Editing a nanobody against a DUF2190 family protein

Target, a DUF2190 family protein from Hyphomicrobiales: MRNFIQPGKVITAVAPSGGVVSGGFYKIGAFFGIATTTKAVGENFELDISGGVYELPKTSAEGWAFGDTIYATSGGLMTTVSSGNTKVGTAAAIAANPSGSGLVKLNNNF

Starting nanobody, numbered sequentially along the chain: QVQLVESGGGLVQPGGRLRLSCAASGFTSLPIAMQWYRQSPGTERELVAAIYGFNGVTDYGDSVKGRFTISRDNAKTTVYLEMNSLKPEDTATYYCSATVRLRDYWGRGTQVTVSS

The two are predicted to dock like this:
């Protein structure tokens, strides 16, 4: 295939203001995922967009049920609140109220 | 063994300042989040401030925005709460919390009393 470039599970993006840290959640334009490398602002980094299950920081005064729809705030916190936030995945486990993190199955289809 | 030790509480006058510290030890991995909560007698525990993730995003309760500042050391194992313009309604036991591997750990708390 002459138009195949790469599998598309990991993409190269430019690190935003503040840089990126390996394992961190980042939204780059319409993409979102997990940085696989640590890079300074303006450097190329690798973003895993394959939609794995991750422990991610969450809005602490929120409980989650298994299967709840999960959104990301502009600051990269996971929440069940849809208003003003980006749909990013699904709760892969119960999370207590309060709790500092939860399990999220990330979707990369919007 | 995981431990969280708060310090810096005390008695201050209205308009005063305090700095709380929370030292975390015994973790096998860095906390994904560290928070301050407070509780007055007869009330539920409320979030005061939080610092999250690898990028250090912060969040604050509405009643403390602009007056309190959360920060952490470079090792990300000690969290601080700078408390300015203190009011009598800030009187509470302040608890530190840290989140590691889907577990939330709590300190014993430190008393802050704002009174004339």
């Amino acid at each position: 295939m002459r138009n195949f470039i790469q599998p598309g599970k990991v993409i190269t993006a430019v690190a935003p203001s503040g840089g990126v840290v390996s394992g961190g959640f980042y939204k780059i334009g319409a993409f979102f995922g997990i940085a696989t490398t640590t890079k300074a602002v303006g450097e190329n980094f690798e973003l895993d967009i394959s939609g794995g299950v991750y422990e991610l920081p969450k809005t602490s005064a929120e409980g989650w049920a298994f299967g709840d729809t999960i959104y990301a705030t502009s600051g990269g916190l996971m929440t069940t609140v849809s208003s003003g936030n980006t749909k990013v995945g699904t709760a892969a486990a119960i999370a207590a109220n309060p709790s500092g993190s939860g399990l999220v199955k990330l979707n990369n289809n919007f | 063994q995981v431990q969280l030790v708060e310090s810096g509480g005390g008695l201050v006058q209205p308009g005063g300042r305090l700095r709380l510290s929370c030292a975390a030890s015994g973790f096998t991995s860095l906390p994904i989040a560290m928070q301050w909560y407070r509780q007055s007698p007869g009330t539920e525990r409320e979030l005061v401030a939080a610092i999250y993730g690898f990028n250090g995003v912060t969040d604050y309760g509405d009643s403390v925005k602009g007056r309190f500042t959360i920060s952490r050391d470079n090792a990300k194992t000690t969290v601080y709460l700078e408390m300015n313009s203190l009011k009598p309604e800030d009187t509470a036991t302040y608890y530190c919390s840290a989140t590691v591997r889907l577990r939330d750990y709590w300190g014993r708390g430190t008393q802050v009393t704002v009174s004339s």

All structures and outcomes here were computed rather than measured, and real binding may differ.

1. The first step changed the binder's arginine 101 to tryptophan. Arg101, in CDR3, only grazed the target's Glu55. The predicted effect was weaker binding. The variant had no reliable pose, so there were no contacts to explain it, though a large, rigid ring may have been hard to accommodate there.

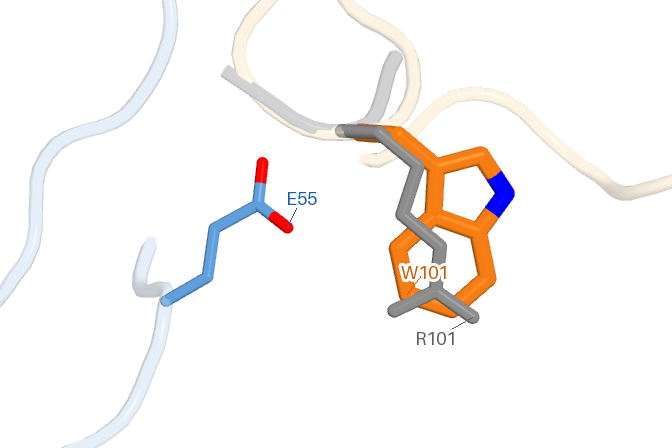
Arginine 101 to tryptophan beside the target's Glu55, with the old side chain gray, the new one orange and target residues blue. Each close-up shows one of several predicted models, with close polar atoms joined by dashes; the text follows the consensus of the predictions, so the two can differ.

2. Next came arginine 101 to histidine, at the same marginal contact with the target's Glu55. The prediction was a probable wash. His101 brushed Glu55 just as lightly, suggesting that arginine's positive charge had contributed little despite the nearby acid.

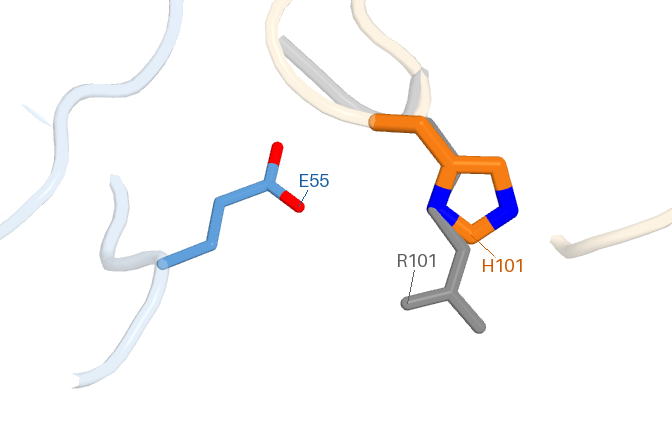
Arginine 101 to histidine, with the target's Glu55.

3. In CDR2, phenylalanine 54 to methionine replaced a ring that lay against the target's Val21, Gly23 and Gly24. The modelled target found this an essentially unchanged partner. Met54 kept only Val21, so hydrophobic contact with the valine may have been enough, with the glycines adding little.

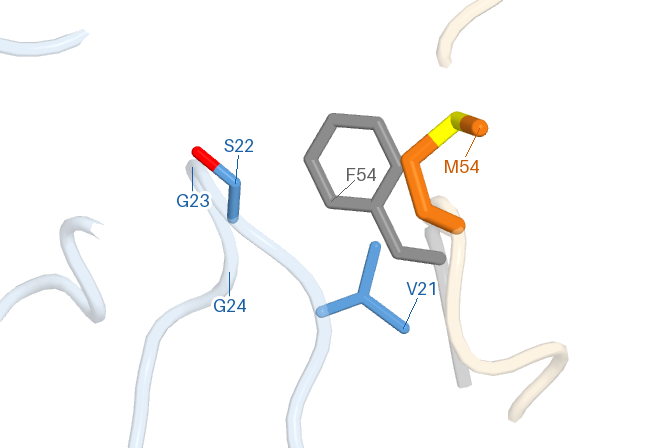
Phenylalanine 54 to methionine, with target residues Val21 through Gly24.

4. The CDR1 edit isoleucine 32 to phenylalanine involved a side chain nestled against the target's Glu55, Leu56, Pro57 and Ser101. Binding was expected to get weaker. Phe32 touched the same residues, but other contacts shifted: the binder's Tyr37 and Leu47 gained packing on target Ser60 and its Asp59 on target Leu77, while its Phe54 lost target Val21. The larger ring perhaps nudged the binder into a less comfortable position.

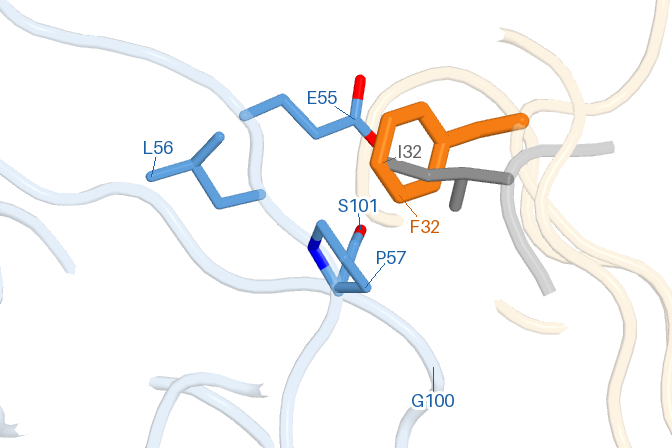
Isoleucine 32 to phenylalanine, with the target's Glu55, Leu56, Pro57 and Ser101.

5. Glycine 53 to alanine added a methyl group to a CDR2 residue that scarcely reached the target's Pro57. For predicted binding, this was a wash. Ala53 made no consistent target contact, and although the binder's Leu47 picked up target Ser60 and its Phe54 picked up target Pro57, neither apparently mattered much.

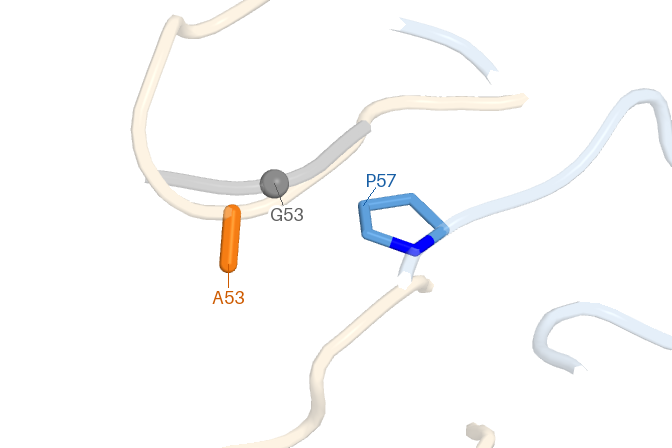
Glycine 53 to alanine, with the target's Pro57.

6. This step changed leucine 102 to glutamate in CDR3. Leu102 hydrogen-bonded through its backbone to the target's Glu55 and packed against that residue, Ser101, Gly102 and Leu103. The result was predicted to be a far looser partner. No dependable pose emerged. Losing the nonpolar side chain was the likely problem, and placing an acid beside Glu55 may have compounded it.

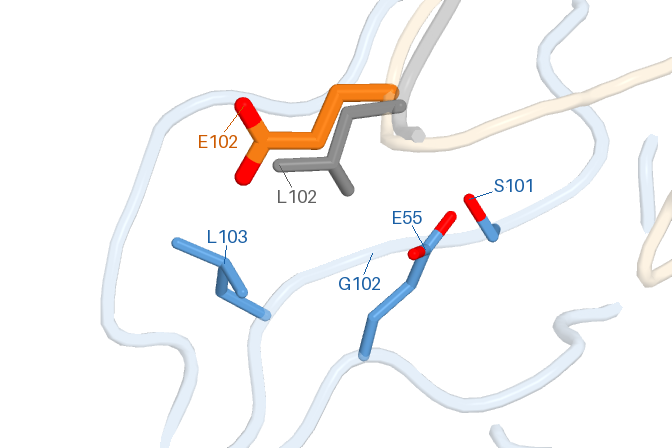
Leucine 102 to glutamate, laid onto the baseline's pose, with the target's Glu55, Ser101, Gly102 and Leu103.

7. Two edits came together, isoleucine 32 to tyrosine and phenylalanine 54 to serine. Ile32 sat against the target's Glu55, Leu56, Pro57 and Ser101, and Phe54 against its Val21, Gly23 and Gly24. The expected effect was much weaker binding, and the binder could not be placed with confidence. A ring at 32 had already been unfavorable, and serine offered little to a valine, but the two effects could not be separated.

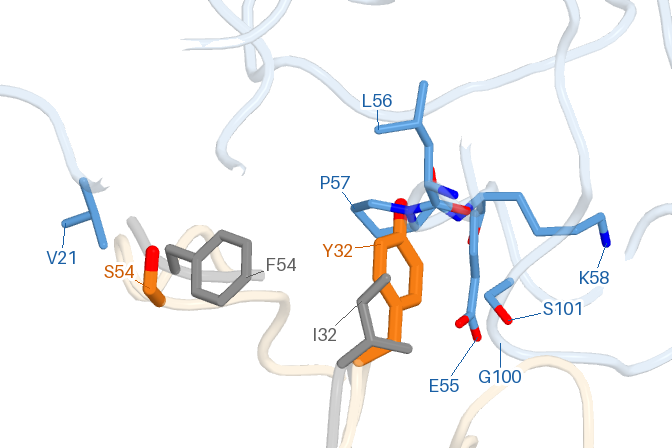
Isoleucine 32 to tyrosine and phenylalanine 54 to serine, laid onto the baseline's pose, with the target's Val21, Glu55, Leu56, Pro57 and Ser101.

8. Aspartate 104 to glutamate lengthened a CDR3 residue that touched the target's Ser99 and hydrogen-bonded to its Gly100 backbone. The computed verdict was little change. Glu104 preserved both contacts, so either acid seemed able to serve. The binder's Tyr37 lost its hydrogen bond to target Ser60 and its Phe54 lost target Gly23, at no evident cost.

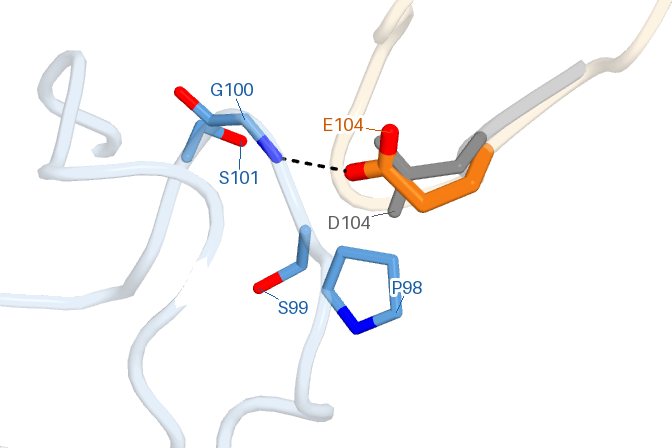
Aspartate 104 to glutamate, with target residues Pro98 through Ser101.

9. Arginine 101 to lysine kept the positive charge at the binder's glancing contact with the target's Glu55. In the prediction, the target gained neither a tighter nor a looser partner. Lys101 also only skimmed Glu55, consistent with a position that supplied little of the interface.

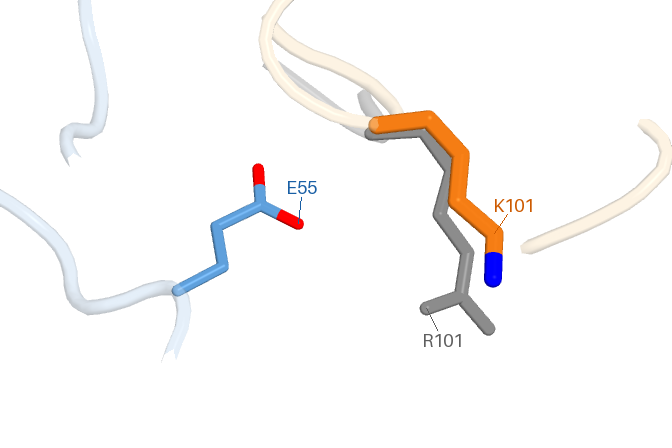
Arginine 101 to lysine, with the target's Glu55.

10. Threonine 99 to arginine altered a CDR3 residue that rested on the target's Gly100 and Ser101 and hydrogen-bonded to the Gly100 backbone. The predicted effect was stronger binding, and this became the baseline. Arg99 kept the packing and traded that bond for hydrogen bonds to the side chain and backbone of Ser101, plausibly thanks to its reach and multiple donors. Elsewhere, the binder's Gln35 replaced Tyr37 in bonding to target Ser60, its Tyr52 bonded to the target's Lys58 backbone, and its Phe54 reached target Pro57. Binder Leu102 and Asp104 lost packing on target Ser101 and Ser99, respectively. The benefit may have come partly from this wider resettling.

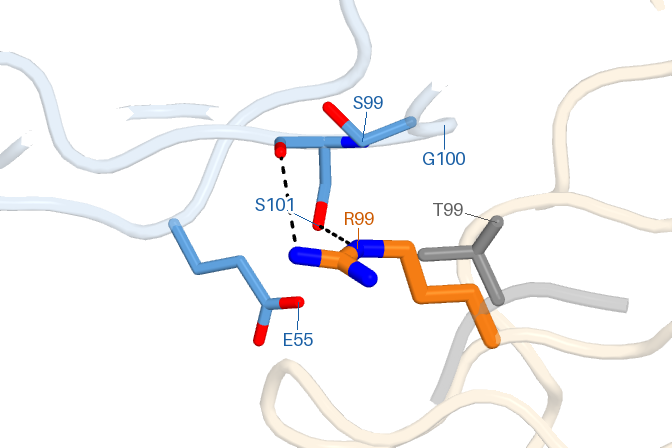
Threonine 99 to arginine, with the target's Glu55, Ser99, Gly100 and Ser101.

11. Arginine 101 to tryptophan was tried again, now alongside Arg99, with Arg101 still just grazing the target's Glu55. This was modelled as a large impairment, again without a trustworthy pose. Since histidine and lysine had been tolerated, tryptophan's bulk or hydrophobicity seemed a likelier cause than the loss of arginine.

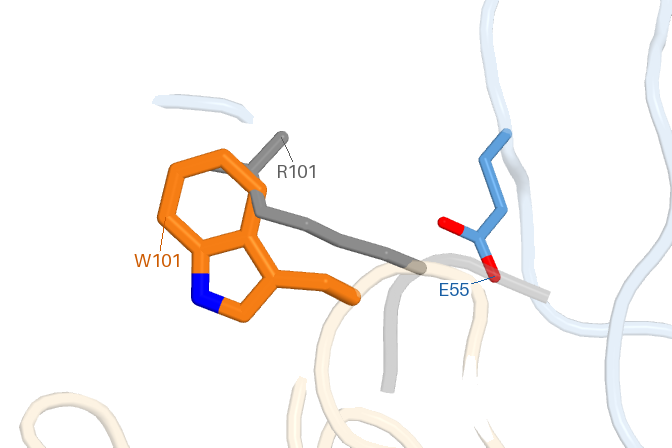
Arginine 101 to tryptophan, laid onto the baseline's pose, with the target's Glu55.

12. This step paired tyrosine 52 to arginine with valine 57 to methionine, both in CDR2. Tyr52 lay on the target's Pro57 and Leu77 and hydrogen-bonded to its Ser60 and Lys58 backbone, while Val57 touched its Gly75 and Leu77. The pair was expected to make a much looser partner, and no convincing pose was found. A charge on that nonpolar patch was a plausible cause, though the longer methionine could also have interfered.

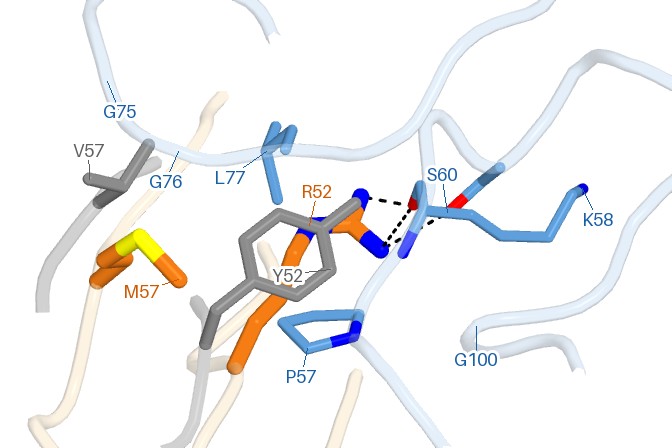
Tyrosine 52 to arginine and valine 57 to methionine, with the target's Pro57, Lys58, Ser60, Gly75 and Leu77.

13. Leucine 102 to asparagine put a similarly sized polar side chain where leucine packed against the target's Glu55 and Leu103 and made a backbone hydrogen bond to Glu55. Predicted binding got far weaker, with no settled pose. Asparagine is neutral, so charge repulsion could not account for both substitutions here. Their shared loss of hydrophobic packing was the better explanation.

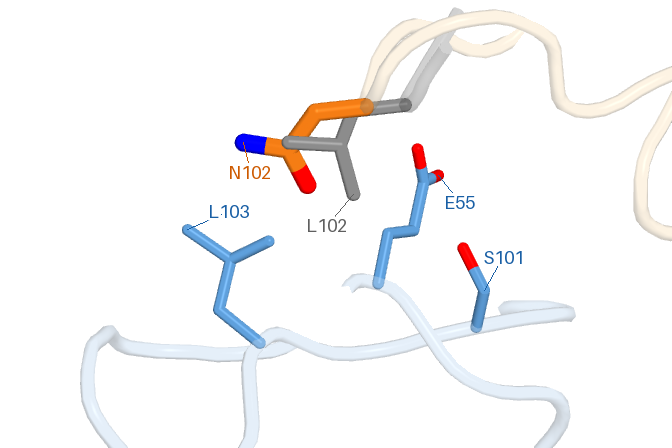
Leucine 102 to asparagine, with the target's Glu55, Ser101 and Leu103.

14. Tyrosine 52 to phenylalanine removed the hydroxyl from a residue that packed on the target's Pro57 and Leu77 and hydrogen-bonded to its Ser60 and Lys58 backbone. This was a predicted improvement and became the baseline. Phe52 gave up both bonds, held on to Pro57 and Leu77, and added the target's Gly100, while the binder's Asp59 gained a hydrogen bond to the target's Ser60 backbone. A partly buried hydroxyl must repay the cost of shedding water, and this one perhaps had not.

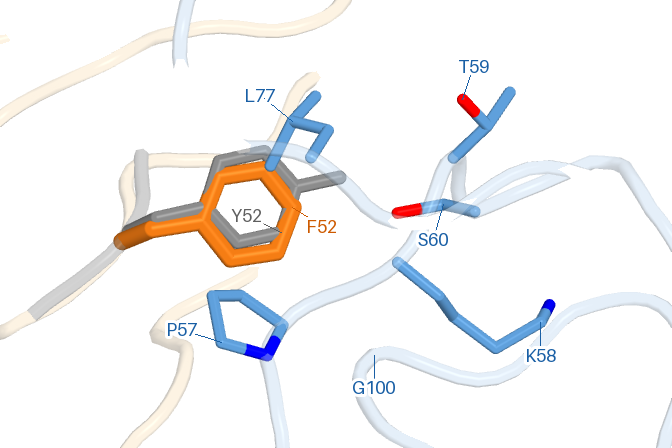
Tyrosine 52 to phenylalanine, with the target's Pro57, Lys58, Ser60, Leu77 and Gly100.

15. Leucine 30 to isoleucine in CDR1 came with asparagine 55 to histidine in CDR2. Leu30 had no lasting target contact, and Asn55 hydrogen-bonded to the target's Gly75 backbone. The modelled target found this a tighter partner, so both edits joined the baseline. Ile30 likewise made no steady contact, whereas His55 both packed against and hydrogen-bonded to the target's Tyr26, a pairing well suited to a polar ring. The binder's Phe54 lost target Gly24, and its Arg99 lost the bond to the target's Ser101 backbone. His55 was the more visible explanation, but neither edit was tested alone.

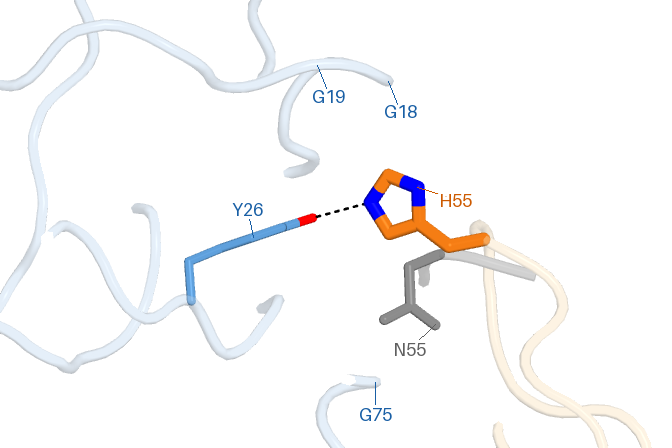
Asparagine 55 to histidine, with the target's Gly18, Gly19, Tyr26 and Gly75.

16. Phenylalanine 52 to tyrosine and arginine 99 to threonine restored two starting residues. Phe52 touched the target's Pro57, Leu77 and Gly100, while Arg99 lay against its Gly100 and Ser101 and hydrogen-bonded to the latter. The computed effect was much weaker binding. Tyr52 lost Gly100, and Thr99 bonded to the Gly100 backbone instead of Ser101. The binder's Leu102 and Asp104 regained some contacts, but its Ala33 lost target Gly100, and its Gln35 and Leu47 lost target Ser60. This agreed with the separate gains in steps 10 and 14, without showing which reversal cost more.

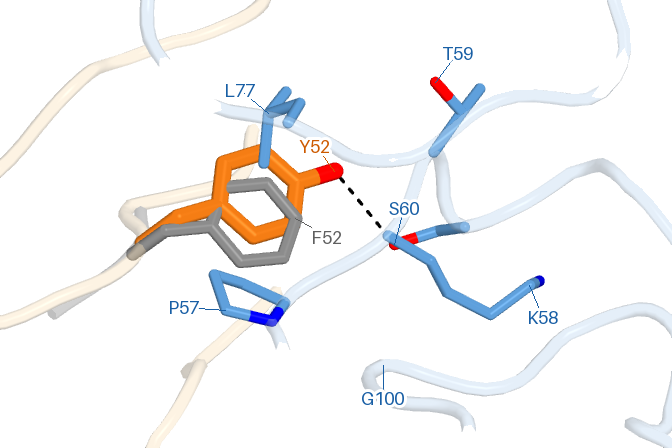
Phenylalanine 52 to tyrosine, with the target's Pro57, Lys58, Ser60, Leu77 and Gly100.

17. Phenylalanine 52 to threonine shrank the side chain spanning the target's Pro57, Leu77 and Gly100. The prediction was a large impairment. Thr52 reached only Pro57 and was presumably too short and polar to cover the patch. New contacts from the binder's Phe54 to target Gly23 and Gly24, and from its His55 to the target's Phe25 backbone, did not compensate.

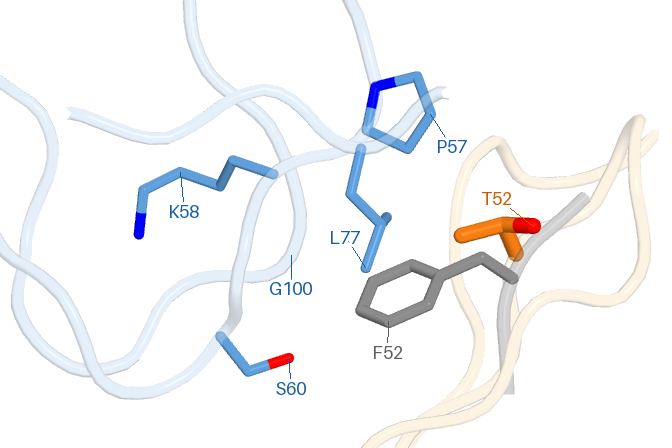
Phenylalanine 52 to threonine, with the target's Pro57, Leu77 and Gly100.

18. Leucine 102 to asparagine was repeated on the updated baseline, where Leu102 still had its backbone bond to the target's Glu55 and its packing on Glu55 and Leu103. It was again predicted to be a far looser partner, with no reliable pose. The gains in other loops apparently could not replace this hydrophobic contact.

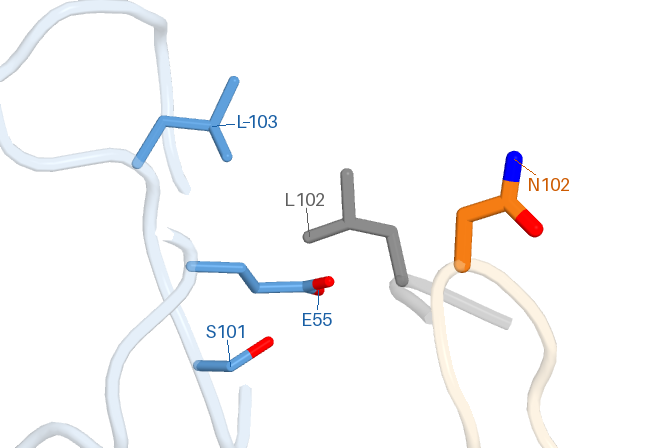
Leucine 102 to asparagine, with the target's Glu55, Ser101 and Leu103.

The best design overall came from step 15 and carried Ile30, Phe52, His55 and Arg99. It was predicted to bind far better than the starting nanobody, with a confidently modelled interface.

Final sequence: QVQLVESGGGLVQPGGRLRLSCAASGFTSIPIAMQWYRQSPGTERELVAAIFGFHGVTDYGDSVKGRFTISRDNAKTTVYLEMNSLKPEDTATYYCSARVRLRDYWGRGTQVTVSS

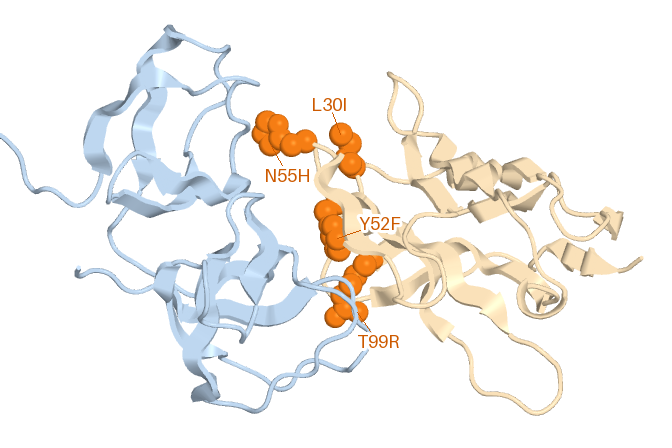
The final complex, with the target pale blue, the binder pale orange and the side chains that differ from the start as orange spheres.

For this target, the predictions favor three well-fitted hydrophobic side chains on the binder: leucine at 102 against the target's Glu55 and Leu103, isoleucine at 32 against its Glu55 to Pro57 stretch, and phenylalanine at 52 across its Pro57, Leu77 and Gly100. They also favor arginine at binder position 99, bonding to target Ser101. Histidine at 55, facing target Tyr26, looks useful, though its gain came together with Ile30. The binder's Gln35, Leu47 and Asp59 supply supporting contacts around target Ser60.

There appears to be room for methionine at binder position 54, alanine at 53, glutamate at 104, and lysine or histidine at 101. The predictions argue against polar or acidic residues at 102, aromatic rings at 32, a small polar residue at 52, and tryptophan at 101, even though that position hardly touches the target.